# A nanobody against a bacterial periplasmic heavy metal sensor

A glutamate projects from a helix of this bacterial periplasmic heavy metal sensor, and the starting nanobody gathers its CDR2 loop around it. CDR1 and CDR3, the other binding loops, reach the helical surface nearby.

Target sequence: MEDGAGSFGVRRPLRFMAHRLELREEQVAELAAILDEMKTERAQAAVDHRRSVGVFADALAGEAFDEKAALEAAASRVKSAERLRDAVVRTLKRTHALLDADQRKQLAYLLRSGQLTI

Starting nanobody: QVQLQESGGGLVQAGGSLRLSCTASGRTDRILSMGWFRQAPGKEREFVATVYRISGSTDYADSVKGRFTISRDNAKNTVYLQMNSLKPEDTAVYYCAAAEGAAFGRAERYDYWGQGTQVTVSS

That glutamate is the target's Glu30, with residues numbered sequentially along each chain and not by an antibody scheme. Every structure and outcome here is computed, and none has been checked by experiment. Each variant changes the nanobody and is compared with the working design, the highest-ranked version up to that point.

## CDR2 near Glu30 and CDR3 along the helix

What does I54Y/G101V do to the starting nanobody?

Prediction: the variant ranks lower. In CDR2, Ile54 rests against the target's Glu26 and Leu98 and forms a backbone hydrogen bond with Glu30, while Gly101 in CDR3 has no steady partner. With both enlarged, the nanobody cannot be placed reliably. Tyrosine may crowd the site, or valine may restrict the loop.

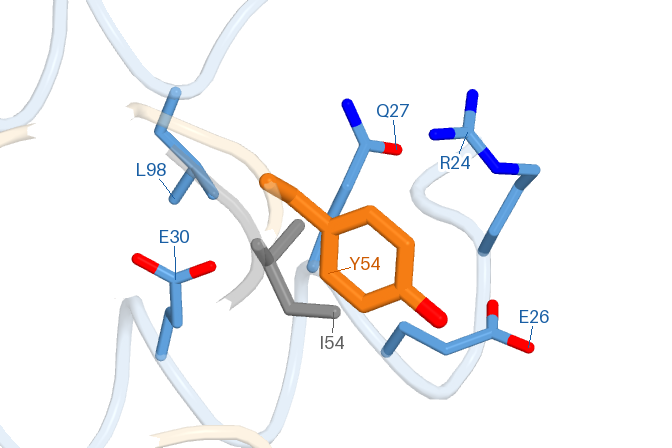
I54Y, with the old side chain in gray, the new one in orange, and target residues including Glu26, Glu30 and Leu98 in blue. These views use one predicted model apiece and draw its polar contacts as dashes; the text counts only contacts that most of the models share.

How does I54N/R106V fare?

Prediction: computed binding goes down. Asparagine puts a polar group where Ile54 meets the target's Leu98, and valine cannot form the salt bridge from CDR3's Arg106 to the target's Glu41. No dependable pose emerges, and either loss could be responsible.

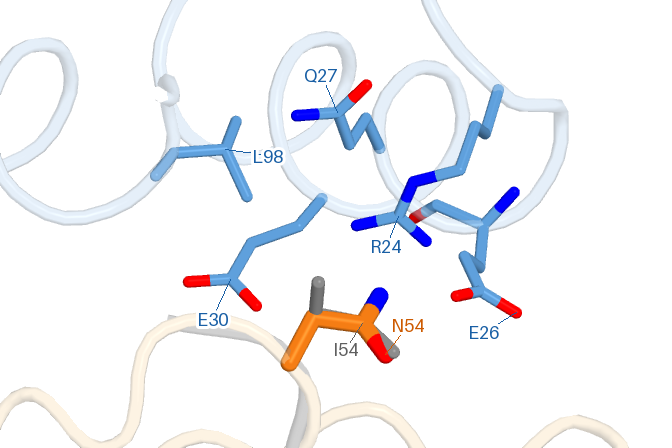
I54N laid onto the earlier pose, near the target's Glu26, Glu30 and Leu98.

What about Y52R/R109H?

Prediction: modelled affinity is lower. Tyr52 in CDR2 lies against the target's Glu30, and Arg109 in CDR3 only grazes its Asp36 and Thr40. Arginine beside a glutamate looks attractive on paper, but the variant's placement is too uncertain to show any such pairing.

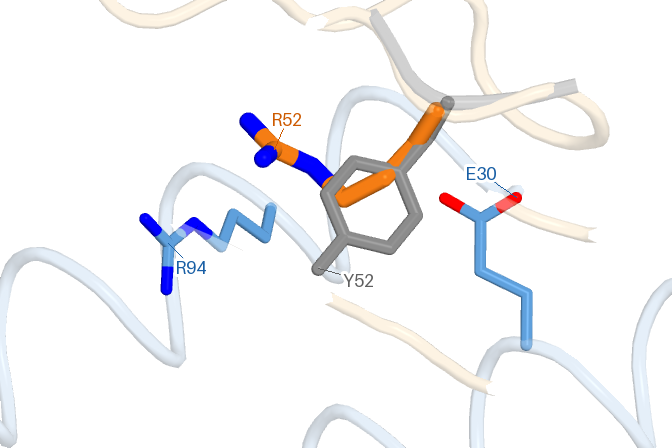
Y52R overlaid on the earlier pose, with the target's Glu30 and Arg94.

What happens with R109T alone?

Prediction: it ranks below the working design. The faint contact of Arg109 with the target's Asp36 and Thr40 hardly explains why the pose becomes uncertain. Longer-range attraction to this acidic stretch is one possibility.

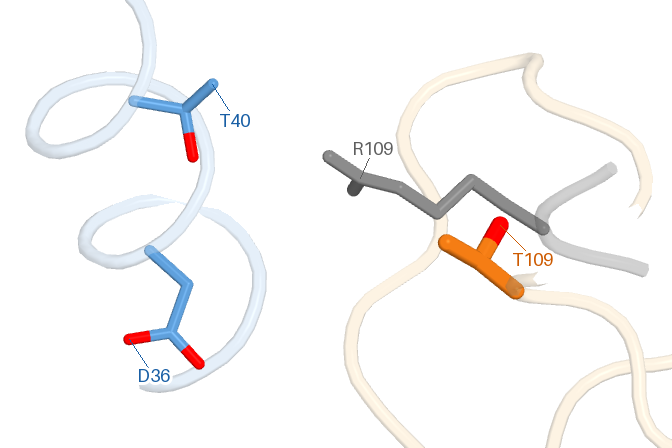
R109T beside the target's Asp36 and Thr40.

Where does I54V/F104A land?

Prediction: computed binding falls. Phe104 in CDR3 spreads over the target's Ala33, Glu37 and Arg94, and alanine removes its ring, while valine shortens the side chain facing the target's Leu98. Both changes give up nonpolar surface, which may be why no clear pose remains.

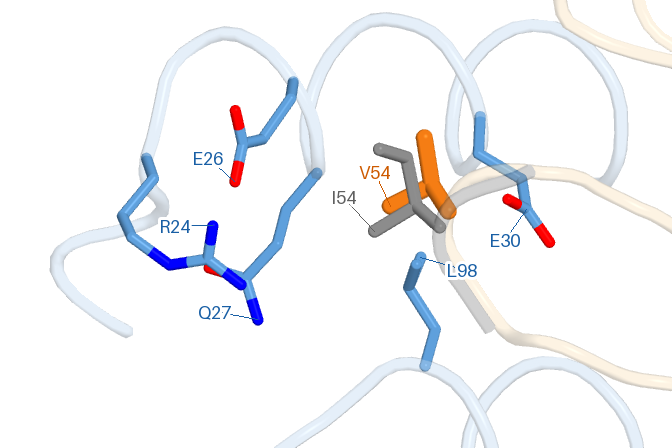
I54V placed on the earlier pose, among the target's Glu26, Glu30 and Leu98.

How does R106F compare?

Prediction: expected affinity is lower. Phenylalanine is large like arginine but has no charge to offer the target's Glu41, and the complex is no longer well defined. This suggests that bulk cannot stand in for the salt bridge.

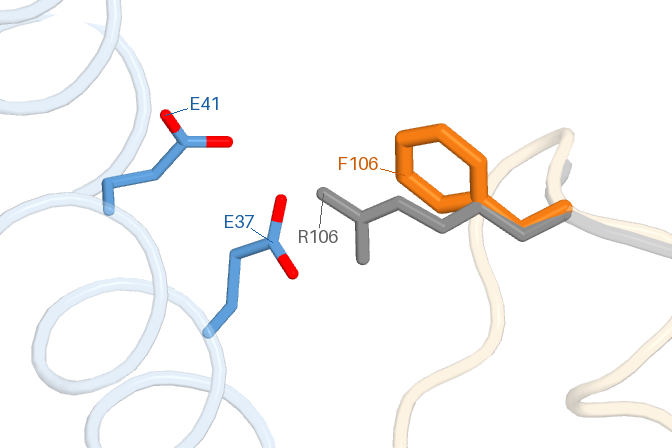
R106F laid onto the earlier pose, near the target's Glu37 and Glu41.

What is the effect of I54K?

Prediction: the variant ranks lower. Lysine could in principle pair with the target's Glu26 or Glu30, yet it yields no trustworthy pose. Isoleucine's branched, nonpolar fit against the target's Glu26 and Leu98 seems to be worth more than a complementary charge.

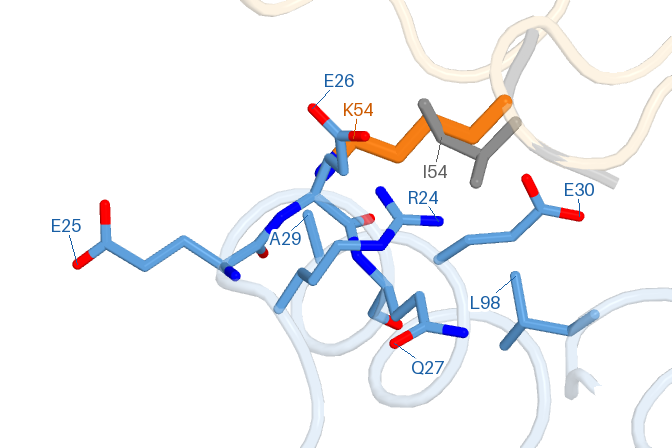
I54K overlaid on the earlier pose, with target residues including Glu25, Glu26, Glu30 and Leu98.

What comes of Y52R/I54H?

Prediction: computed binding goes down. Both original CDR2 residues touch the target's Glu30, and their more polar replacements leave the nanobody without a settled position. Poorer packing is plausible, though the effects of the two changes cannot be separated.

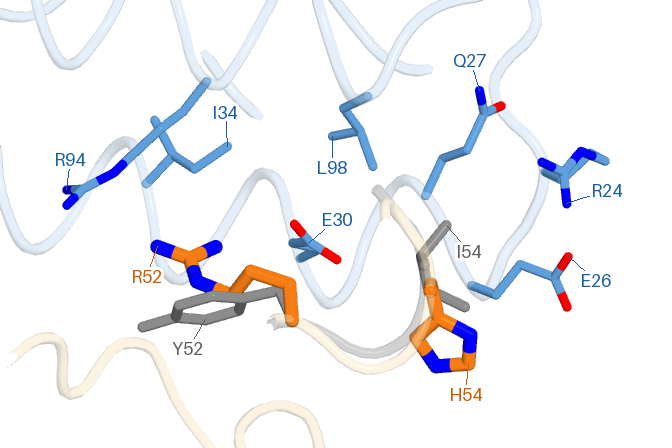
Y52R/I54H on the earlier pose, near the target's Glu26, Glu30, Ile34, Arg94 and Leu98.

How does R106S turn out?

Prediction: modelled affinity drops. Serine is polar, but it is short and neutral, a poor replacement for an arginine reaching the target's Glu41. The pose is unreliable, as it is with phenylalanine, pointing again to the lost salt bridge.

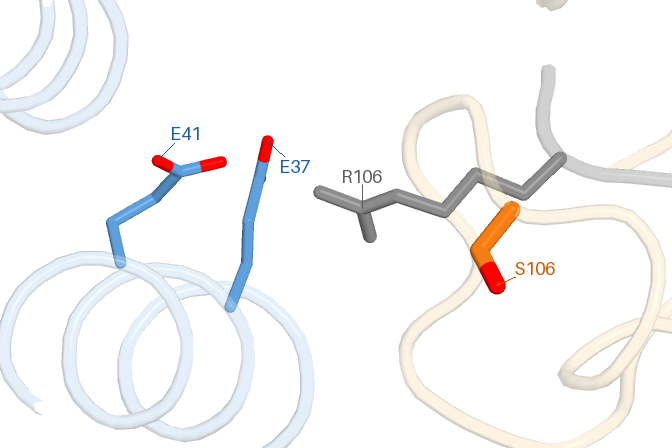
R106S with the target's Glu37 and Glu41.

## Around the target's Arg94

What follows from S55K/D59K?

Prediction: computed binding declines. In CDR2, Ser55 hydrogen bonds with the target's Glu30 through both backbone and side chain and nestles against its Ala97 and Leu98, while Asp59 forms a salt bridge with the target's Arg94. The two lysines give no consistent placement. One may be too long for serine's niche, and the other could turn attraction into repulsion.

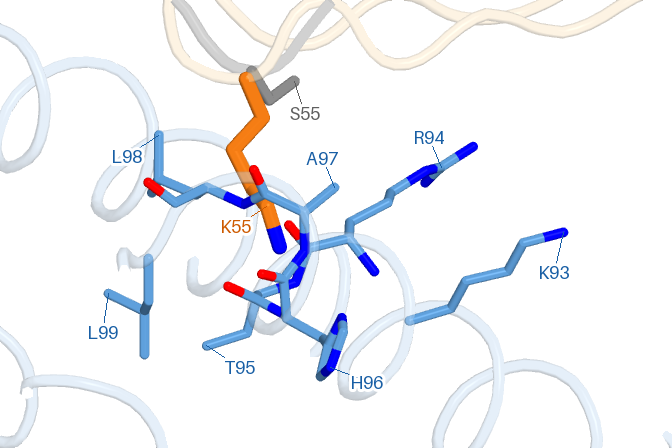
S55K laid onto the earlier pose, beside target residues including Lys93, Arg94, Ala97 and Leu98.

What does F104M do?

Prediction: this variant ranks lower. Methionine keeps the position hydrophobic, but no firm arrangement replaces the contacts of Phe104 with the target's Ala33, Glu37 and Arg94. A flat, rigid ring may cover that surface better than a flexible chain.

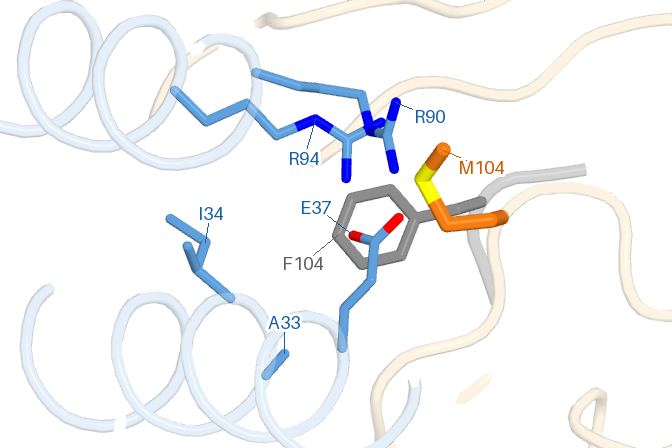
F104M among the target's Ala33, Ile34, Glu37, Arg90 and Arg94.

## CDR2 beside Glu26 and Glu30

How does I54F fare?

Prediction: expected affinity is lower. Phenylalanine is nonpolar like isoleucine, yet the pose becomes doubtful. The space that Ile54 fills between the target's Glu26 and Leu98 appears to select for shape as well as hydrophobicity.

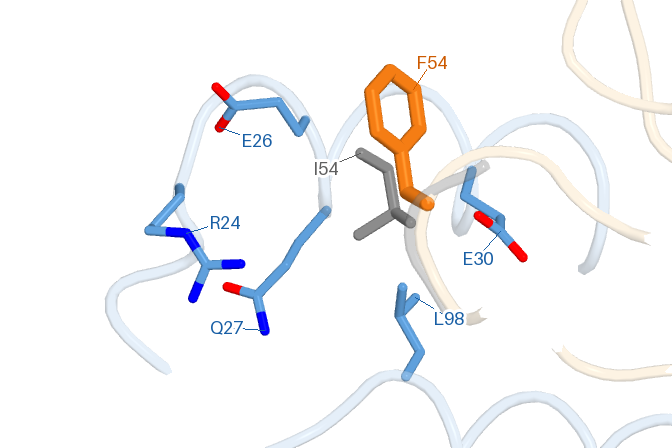
I54F near the target's Glu26, Glu30 and Leu98.

What happens with R53Y?

Prediction: computed binding goes down. Arg53 in CDR2 only brushes the target's Glu26 and Glu30, so direct contacts say little about why the tyrosine variant cannot be placed with confidence. Losing a positive charge near two glutamates may contribute.

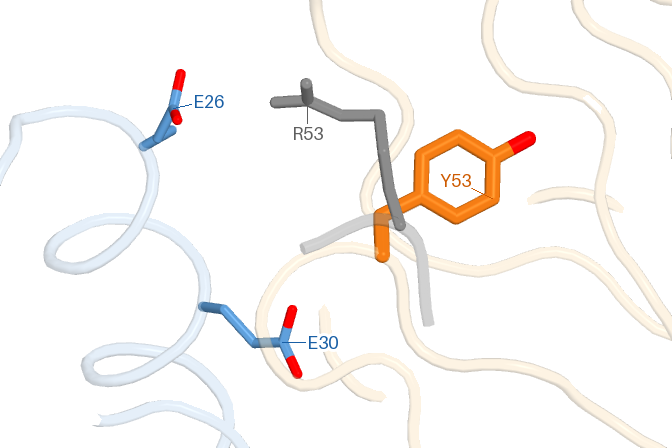
R53Y overlaid on the earlier pose, with the target's Glu26 and Glu30.

Where does I54E/R106K stand?

Prediction: it ranks lower, so the starting nanobody remains the working design. Glutamate replaces the packing of Ile54 with a negative charge beside the target's Glu26 and Glu30. Lysine keeps the charge that Arg106 offers the target's Glu41, though with a different reach. Repulsion at position 54 is plausible, but with two changes and an uncertain pose the cause stays open.

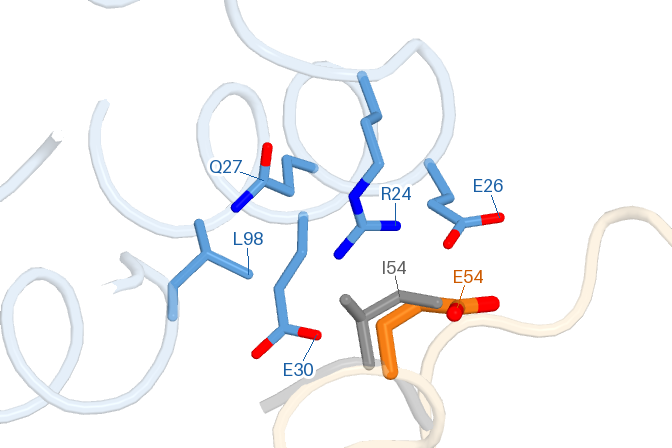
I54E placed on the earlier pose, near the target's Glu26, Glu30 and Leu98.

What is the effect of Y52L?

Prediction: modelled affinity is higher, and this variant becomes the working design. Leu52 leans on the target's Glu30 as tyrosine did, but its neighbors do more. Arg53 gains a backbone hydrogen bond to Glu30, Ile54 now packs against that glutamate too, and Ser57 meets the target's Arg94.

The nanobody's Leu32 loses contact with the target's Ala29, as its Ala102 does with the target's Ala33. A smaller nonpolar residue at position 52 may let CDR2 settle closely enough to outweigh these losses.

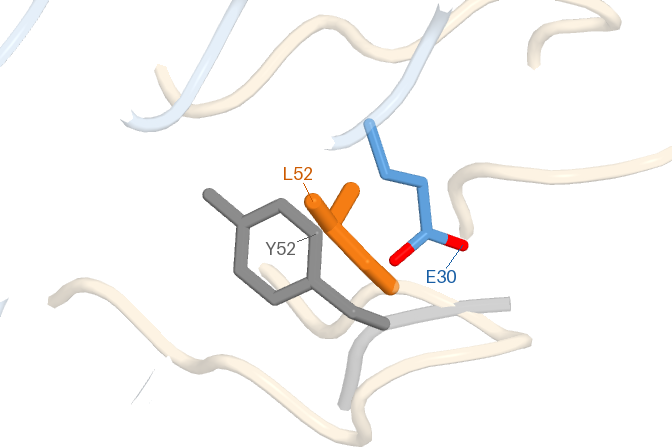
Y52L beside the target's Glu30.

## The loops across Ala33, Ile34 and Arg94

What comes of L32I/A103P?

Prediction: computed binding goes up sharply, and both changes join the working design. In CDR1, Leu32 touches the target's Glu26 before the change, whereas Ile32 sits against its Glu30 and Ala33. In CDR3, Ala103 has no steady partner, whereas Pro103 makes a backbone hydrogen bond with the target's Arg94.

The whole pose shifts. Leu52 adds contacts with the target's Ile34 and Arg94, and Thr58 moves its backbone hydrogen bond from the target's Arg94 to Lys93. Asp59 escapes the like charge of the target's Glu37, while Ala102 leaves the target's Glu30. Proline may stiffen CDR3 in a useful shape, and isoleucine may fit the helix better, but neither change is tested alone.

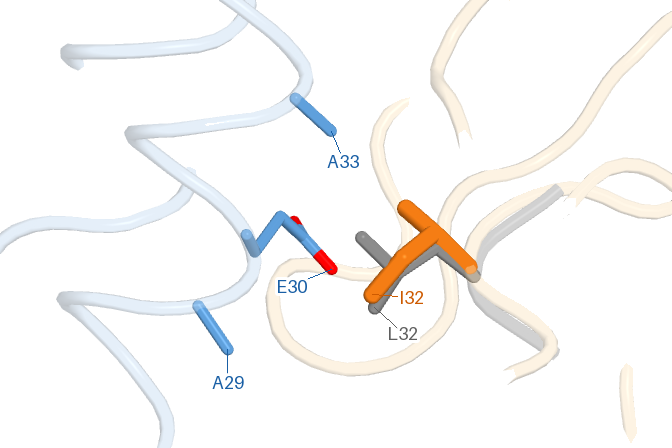
L32I with the old nanobody laid onto the new pose, near the target's Ala29, Glu30 and Ala33.

How does L52E/S55L compare?

Prediction: expected affinity is far lower, and the working design stays as it is. Glutamate brings a negative charge to where Leu52 packs against the target's Glu30, Ile34 and Arg94. Leucine removes the Ser55 hydroxyl that bonds to Glu30 and adds bulk beside the target's Ala97 and Leu98. Either change could explain why no reliable pose survives.

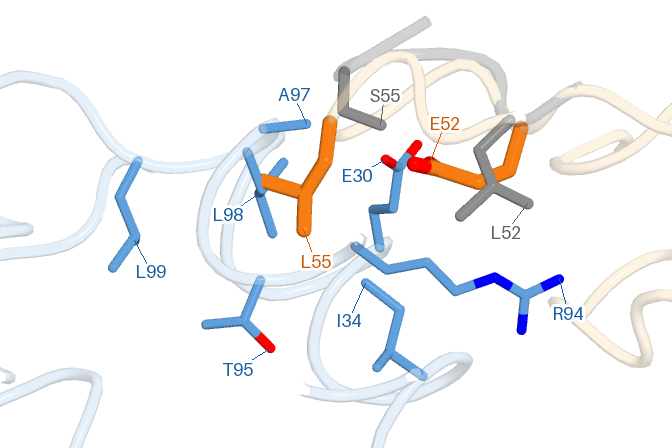
L52E/S55L on the earlier pose, among target residues including Glu30, Ile34, Arg94, Ala97 and Leu98.

What about E100K/G105D?

Prediction: the variant ranks higher, and both CDR3 changes are kept. Lys100 only skims the target's Ala33, as Glu100 did. Gly105 has no regular contact, but Asp105 forms a salt bridge with the target's Arg83. Ala102 also gains packing against the target's Ile34, although Arg106 now lies near the like charge of Arg83. The new salt bridge is a plausible contributor, but the charge reversal at position 100 could also help on this acidic helix.

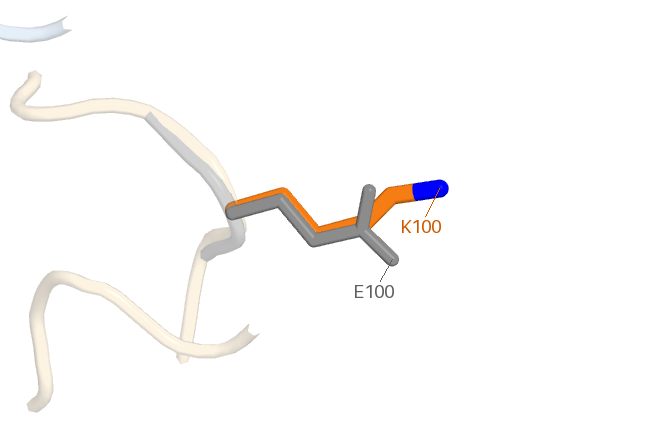
E100K, with no target residue close enough to be drawn.

## What this target wants from a binder

The best design overall carries L32I/Y52L/E100K/A103P/G105D. It ranks far higher than the starting nanobody, and its interface is predicted with confidence.

Final nanobody: QVQLQESGGGLVQAGGSLRLSCTASGRTDRIISMGWFRQAPGKEREFVATVLRISGSTDYADSVKGRFTISRDNAKNTVYLQMNSLKPEDTAVYYCAAAKGAPFDRAERYDYWGQGTQVTVSS

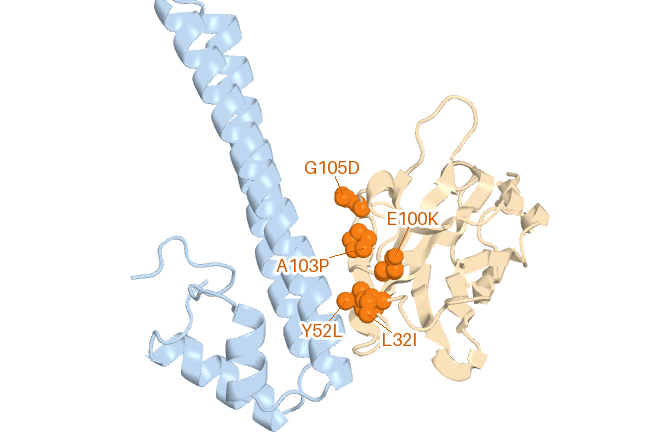
The whole final complex, with the target in pale blue, the nanobody in pale orange, and side chains that differ from the start as orange spheres.

The predictions favor a CDR2 loop fitted closely around the target's Glu30, holding it with backbone hydrogen bonds from Arg53, Ile54 and Ser55 and with the serine hydroxyl. Position 52 does best with a compact nonpolar leucine, and position 54 with isoleucine against the target's Glu26 and Leu98. Ile32 in CDR1 and Pro103 in CDR3 are favored as a pair, one packing on the target's Glu30 and Ala33 and the other bonding through its backbone to the target's Arg94. Position 104 prefers its aromatic ring, which finishes against the target's Arg90.

Around that core, the favored design matches charges locally. Asp59 pairs with the target's Lys93 and Arg94, Asp105 with its Arg83, and Arg106 with its Glu41.

The predictions argue against aromatic or charged residues at position 54, neutral ones at 106, and replacing Arg53 or Arg109 merely because their contacts look slight. Charge at 52, bulk at 55 and a positive residue at 59 also look unfavorable, though each appears only alongside another change.